Scientist: The target is a bacterial dinitrogenase iron-molybdenum cofactor protein, or one domain of it: MKIAIPTEQGQLYGHFGHCPQVTLFTLNGLDVVEVELLDAPPHKPGVLPTWLRDKGATVVIAGSMGQHALALLAKFGIRTIVGAPKATPAELVDAYLAGTLLEGENDCHHDHHHHDHEHHCESER

The starting design is a 65-residue minibinder: DAFFFLFRLNGGNPVLARLFMEYFKRRYGGSLSRREMIDAYLEMMQEMKEEERREKEEKKKKKNQ

Backbone model:
Amino acid sequence: MKIAIPTEQGQLYGHFGHCPQVTLFTLNGLDVVEVELLDAPPHKPGVLPTWLRDKGATVVIAGSMGQHALALLAKFGIRTIVGAPKATPAELVDAYLAGTLLEGENDCHHDHHHHDHEHHCESER
Amino acid sequence: DAFFFLFRLNGGNPVLARLFMEYFKRRYGGSLSRREMIDAYLEMMQEMKEEERREKEEKKKKKNQ
């Protein structure tokens, strides 16, 4: 299993499609057996989801993510957790493995919160 | 224990594992949880990538003499 986390300066980077780096965890069962800090590919439509598939990613933990990226990752069979809190990649992986990492609101930079069933941020279309 | 964990994290590279052990001892006094070891490993990897990038830029400047 490989878990990919969009990363900047050791922290979750909030926008999936614009992340400068990706931290890739390789797991054997619950054991972390490899960790890679990778430079992200060019920021073009479809490039990052395809690049993650080619790296063997099976799970992505992200803050916000556009609908096109979500659709491509789902098409590739890559599980996606969105609305993850800003934390170190190791913290996010630990929470995922413990089952304590819950899906949150996608695209939540709430200068002006919208109440609603999912608390969506309006930056995505 | 710590050495073996770091050895696994970098795909079985004993040189990198030793470098990380020395870094951890210097910075943290040698007592780190697994999460803390991963965080420190990634910090060192980030520093190595930045040094590599600076070296490439210096070679570029020498070419432009």

Colleague: Every structure and outcome here reflects a computed view of the interface, not a laboratory measurement.

Scientist: Does I38W impair binding to the target?

Colleague: Yes, predicted binding is impaired. The mutation puts a much bulkier side chain in the binder's third helix, but neither version can be placed reliably on the target, so contacts can't explain the result. The starting design remains the parent sequence.

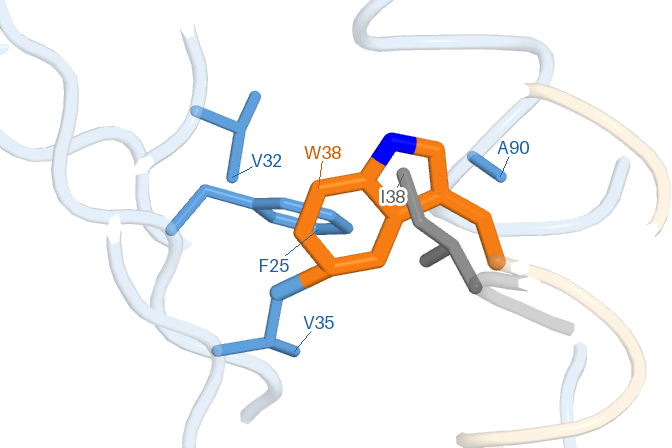
I38W, with the old side chain in gray, the new one in orange, and target Phe25, Val32, Val35 and Ala90 in blue. Dashes in these pictures mark polar contacts in a single prediction; some don't hold up in repeat predictions, and the text doesn't count them.

Scientist: How would L9I change the interaction?

Colleague: It is predicted to strengthen it. The binder now settles into a defined position, with Ile9 in its first helix against Glu34 and Val35 on a target strand. Ile9 also makes a backbone-to-backbone hydrogen bond with Val35. Leucine has the same backbone groups, so side-chain shape presumably makes the difference. L9I is carried forward.

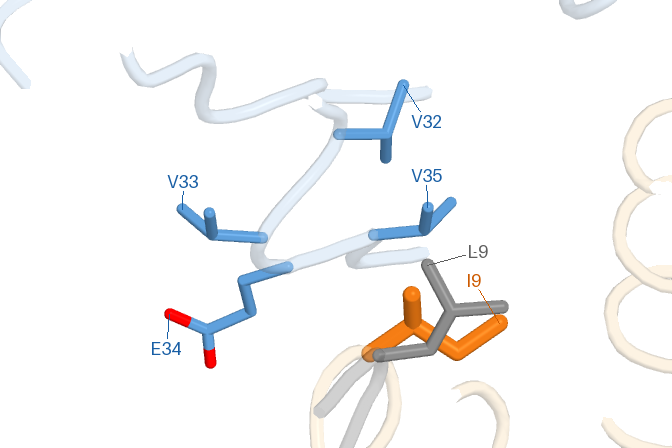
L9I beside target Val32, Val33, Glu34 and Val35.

Scientist: Would the I9Q variant bind more weakly than the parent sequence, or more strongly?

Colleague: More strongly, the prediction suggests. Binder Gln9 still touches target Glu34, but gives up isoleucine's packing against Val35 and uses its side chain to hydrogen-bond to that residue's backbone. An amide may suit the exposed edge of a strand. Binder Phe5 also gains contact with target Val32 and Val35, while binder Ile38 leaves Val35. Gln9 is kept.

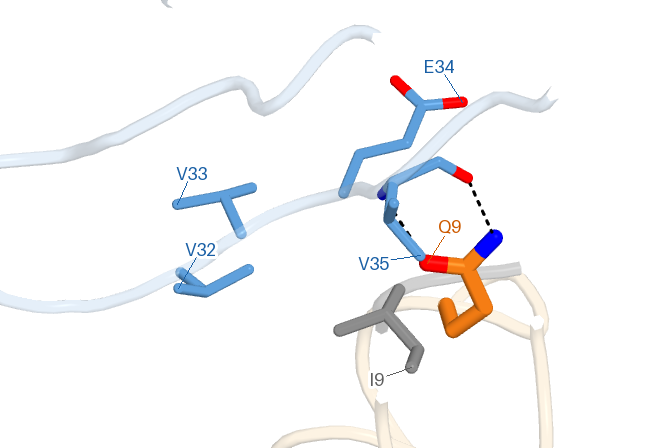
I9Q beside target Val32, Val33, Glu34 and Val35.

Scientist: Is it a worse binder after F4M+R35W+K49M?

Colleague: No, it is predicted to bind better. In the binder's third helix, Arg35 lies against target Ala90 and Glu91 and forms a salt bridge with Asp94. Trp35 instead covers target Val32, Ala90, Val93, Asp94 and Leu97, and hydrogen-bonds to Asp94. Binder Met49 keeps lysine's contact with target Leu37 but loses the salt bridge to target Asp39, and position 4 has no lasting contact either way. Elsewhere, binder Arg8 pairs with target Asp31, and binder Arg34 hydrogen-bonds to the backbone of target Leu30. Burying a hydrophobic patch under the indole is a plausible cause, though no mutation is isolated. All three are kept.

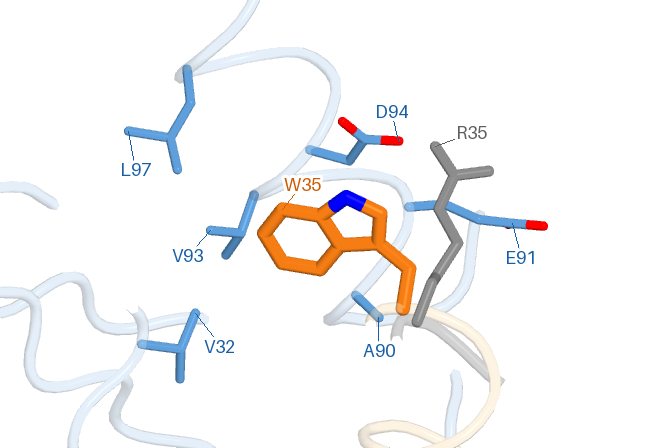
R35W with target Val32, Ala90, Glu91, Val93, Asp94 and Leu97.

Scientist: Does R8F+Y41E reduce affinity?

Colleague: Yes, predicted affinity drops sharply. Binder Phe8 still touches target Val33 but loses arginine's salt bridge to Asp31. Binder Tyr41 grazes target Val35, whereas Glu41 makes no stable contact. Binder Asp39 also loses its hold on target Ala90, and binder Met45 leaves target Val35. The third helix may shift, but either mutation could be responsible. Both are dropped.

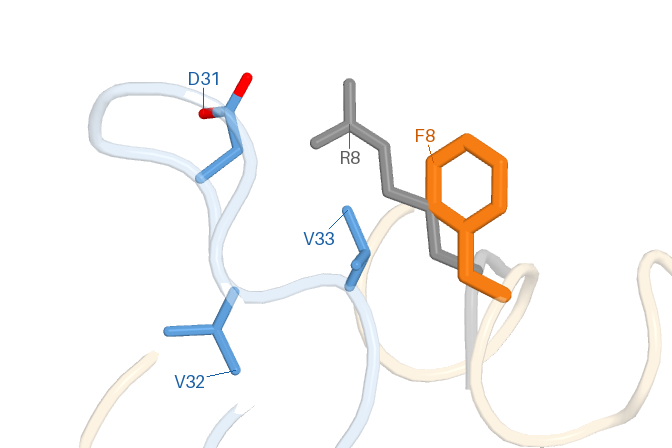
R8F with target Asp31, Val32 and Val33.

Scientist: Does D39N+E50D impair binding?

Colleague: No, modelled binding stays about the same. Binder Asp39 hydrogen-bonds to target Thr88 and the backbone of Ala90, at the start of a helix, whereas Asn39 only brushes them. Binder Leu42 also loses target Pro89. In exchange, binder Arg34 pairs with target Asp31, and target Gln9 gains contact with binder Gln46 and, faintly, Asp50. Gains and losses may cancel, and the parent sequence stays.

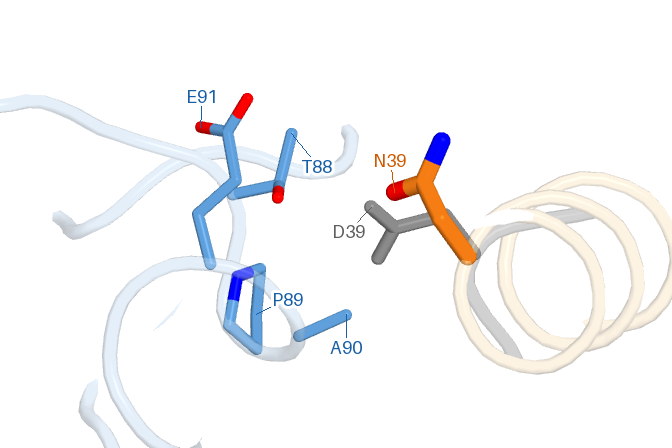
D39N with target Thr88, Pro89, Ala90 and Glu91.

Scientist: How would D1S+R34K+E50D change the interaction?

Colleague: It is expected to strengthen it, though the contacts don't clearly say why. Binder position 1, in a loop, has no steady partner before or after. Binder Lys34 only skims target Leu30, losing arginine's hydrogen bond. As in the previous variant containing E50D, binder Asp50 grazes target Gln9 and binder Gln46 settles against it. None can be credited alone, and all three enter the parent sequence.

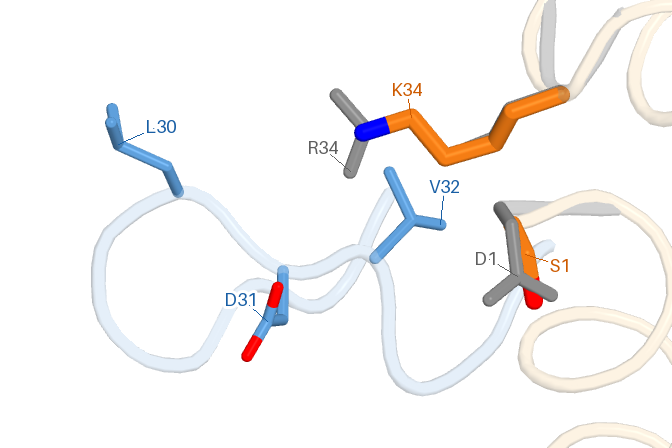
R34K and D1S with target Leu30, Asp31 and Val32.

Scientist: Would the Q9I variant bind more weakly or more strongly?

Colleague: Far more weakly, by the prediction. Binder Ile9 rests on target Val35 and bonds to it backbone to backbone, but glutamine's side-chain hydrogen bond and contact with target Glu34 are gone. Binder Ile38 regains Val35, while binder Phe5 loses target Val32 and Val35, and binder Met45 loses target Leu37. This largely reverses I9Q, suggesting that glutamine helps seat its neighbours. Gln9 stays.

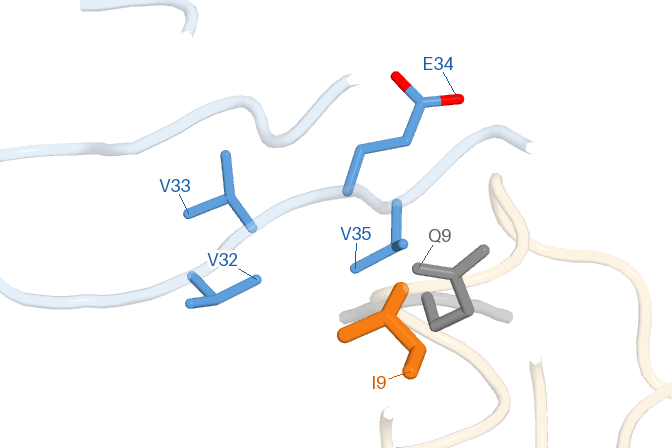
Q9I beside target Val32, Val33, Glu34 and Val35.

Scientist: Is it a worse binder after M45V?

Colleague: Yes, it is computed to bind worse. Both side chains reach target Leu37 from the third helix, but binder Gln9 loses contact with target Glu34, and binder Arg53 loses its salt bridge to target Asp39. Valine is shorter and less suited to helices, which may disturb the wider fit. Met45 stays.

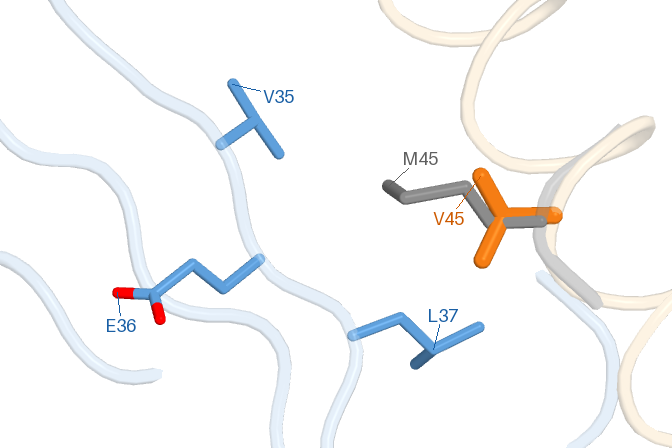
M45V with target Val35, Glu36 and Leu37.

Scientist: Does Q46D reduce affinity?

Colleague: Yes, predicted affinity decreases. Binder Gln46, in the third helix, lies against target Gln9 and Leu37. Asp46 keeps Leu37 and adds a hydrogen bond to target Gln21, but no longer reaches target Gln9. The new bond apparently doesn't repay the shorter reach or the cost of partly burying a charge. The mutation is dropped.

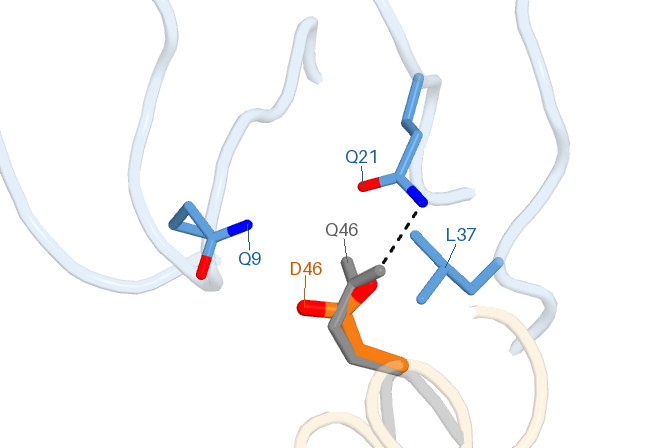
Q46D with target Gln9, Gln21 and Leu37.

Scientist: Does Q46S impair binding?

Colleague: Yes, modelled binding is impaired. Binder Ser46 loses target Gln9 and makes only glancing contact with Gln21 and Leu37. Since both a charged and a neutral short side chain do worse, length looks like the shared problem. Gln46 stays.

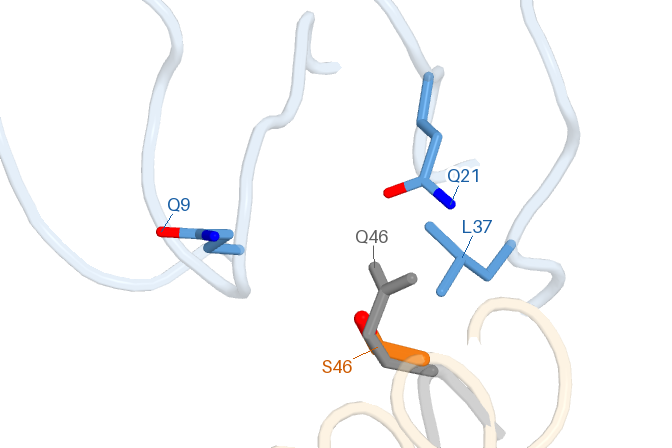
Q46S with target Gln9, Gln21 and Leu37.

Scientist: How would F5Y change the interaction?

Colleague: It is predicted to weaken it greatly. Phe5, in the binder's first helix, sits against target Val32 and Val35, and with tyrosine the binder has no reliable placement at all. The added hydroxyl may be hard to accommodate against those nonpolar side chains, though there are no dependable contacts to confirm that. Phe5 stays.

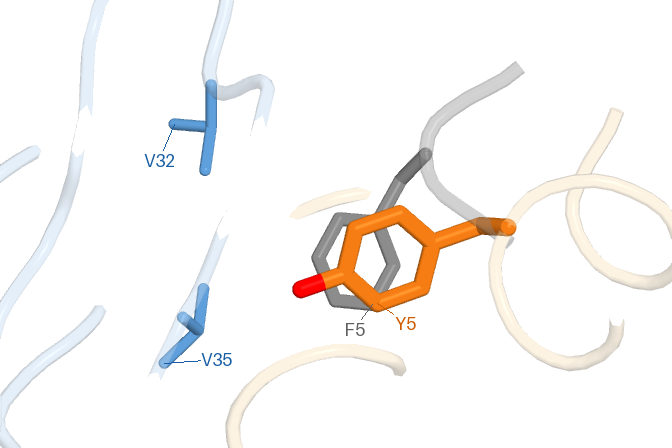
F5Y with target Val32 and Val35.

Scientist: Would F5D+M49T+D50N bind more weakly than the parent sequence, or more strongly?

Colleague: Much more weakly, the prediction says, again with no trustworthy bound arrangement. In the parent sequence, Phe5 covers the two target valines, Met49 meets target Leu37, and Asp50 brushes target Gln9. A charge at position 5 is a natural suspect given F5Y, but the other mutations may contribute. None is kept.

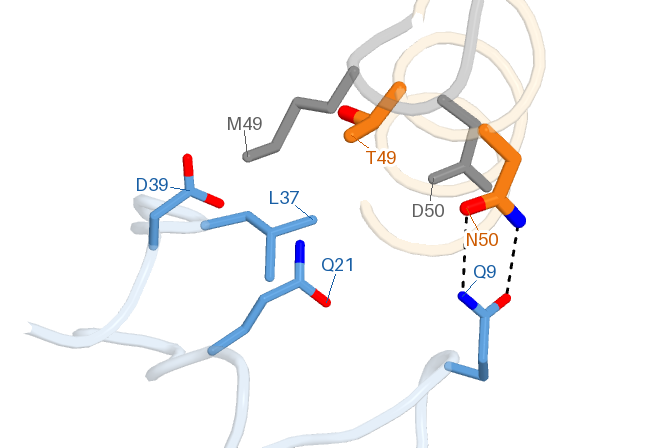
M49T and D50N with target Gln9, Gln21, Leu37 and Asp39.

Scientist: Is it a worse binder after R8K?

Colleague: No, it is predicted to bind about the same. Lys8, in the binder's first helix, preserves arginine's salt bridge to target Asp31 and adds contact with target Val33, as fits a conservative swap. The parent sequence is unchanged.

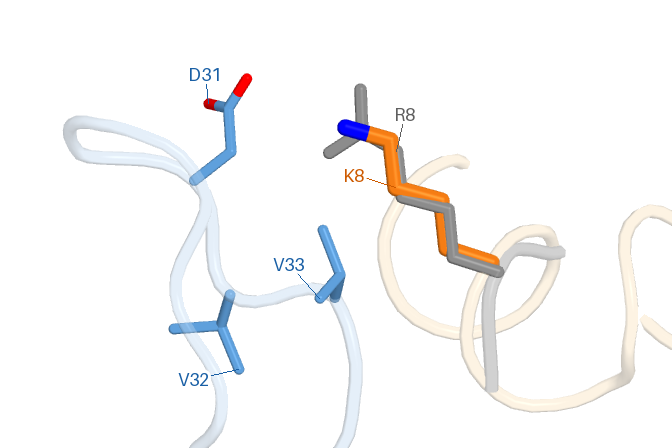
R8K with target Asp31, Val32 and Val33.

Scientist: Does R8D+K62L reduce affinity?

Colleague: No, predicted affinity increases. Binder Asp8 gives up the salt bridge to target Asp31 and rests against target Val33. Position 62, late in the binder's third helix, has no lasting target contact as either residue. The salt bridge therefore seems dispensable, but the contacts don't explain the gain or say which mutation supplies it. Both are carried forward.

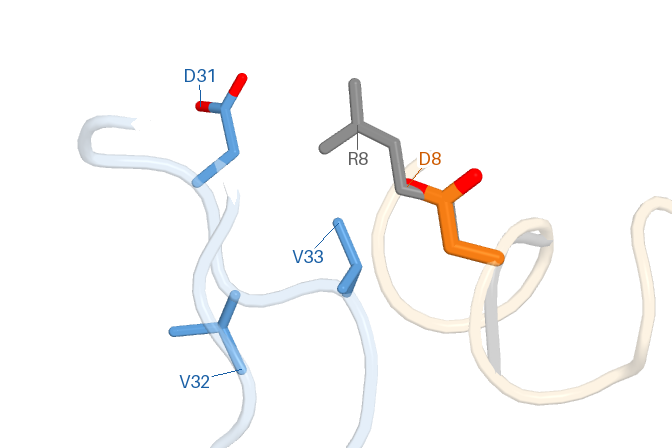
R8D with target Asp31, Val32 and Val33.

Scientist: Does Q9I impair binding in this parent sequence?

Colleague: Yes, predicted binding is severely impaired. Binder Gln9 hydrogen-bonds to the backbone of target Val35, whereas Ile9 only skims target Val33 and Glu34. Binder Tyr41 gains contact with Val35, apparently too little to replace the amide's bond. Gln9 stays.

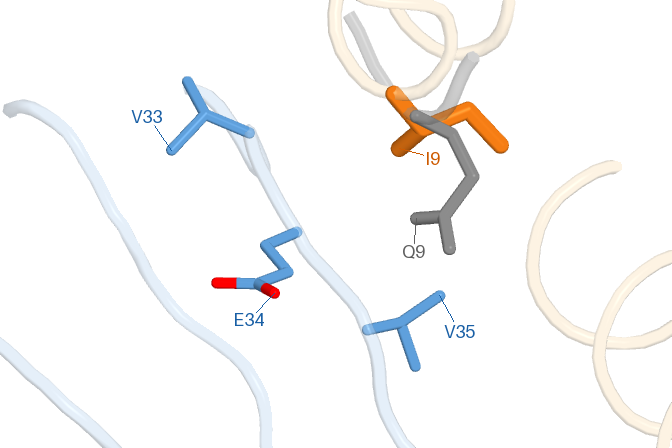
Q9I beside target Val33, Glu34 and Val35.

Scientist: Which design comes out best overall?

Colleague: The one carrying D1S+F4M+R8D+L9Q+R34K+R35W+K49M+E50D+K62L. It has a confidently modelled interface and is predicted to bind far better than the starting design. Its sequence is: SAFMFLFDQNGGNPVLARLFMEYFKRRYGGSLSKWEMIDAYLEMMQEMMDEERREKEEKKKLKNQ

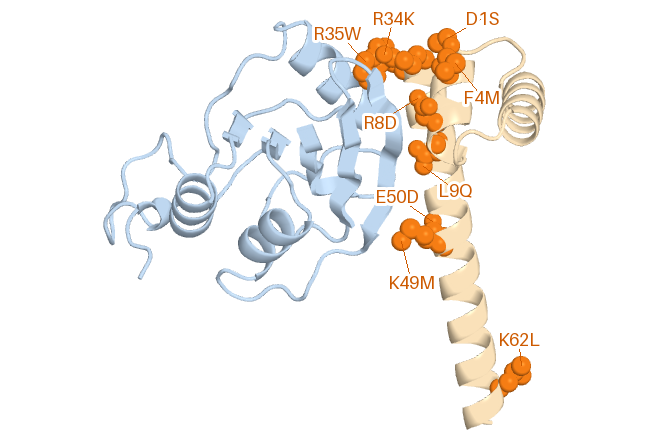
The final complex, with the target in pale blue, the binder in pale orange, and side chains that differ from the start as orange spheres.

Scientist: So what does this target want from a binder?

Colleague: On the binder's first helix, the predictions favor phenylalanine at position 5, against target Val32 and Val35, and glutamine at 9, bonding to the backbone of Val35. On the third helix, they favor long side chains near target Leu37: methionine at 45 and glutamine at 46, which ends up also touching target Gln9 and hydrogen-bonding to Gln21. Binder Trp35, over the patch around target Val93 and Leu97, and binder Met49, against Leu37, also appear suitable, though they arrive together.

The rest of the modelled interface has binder Ile38 against target Phe25, Val32 and Ala90, binder Leu42 against target Thr23, Val35 and Pro89, and binder Asp39 hydrogen-bonding to target Thr88 and Ala90. A salt bridge to target Asp31 appears optional.

In the binder, the predictions argue against added polarity at 5, isoleucine in place of glutamine at 9, tryptophan at 38 (tried only in the starting design), shorter side chains at 45 or 46, and the combination R8F+Y41E.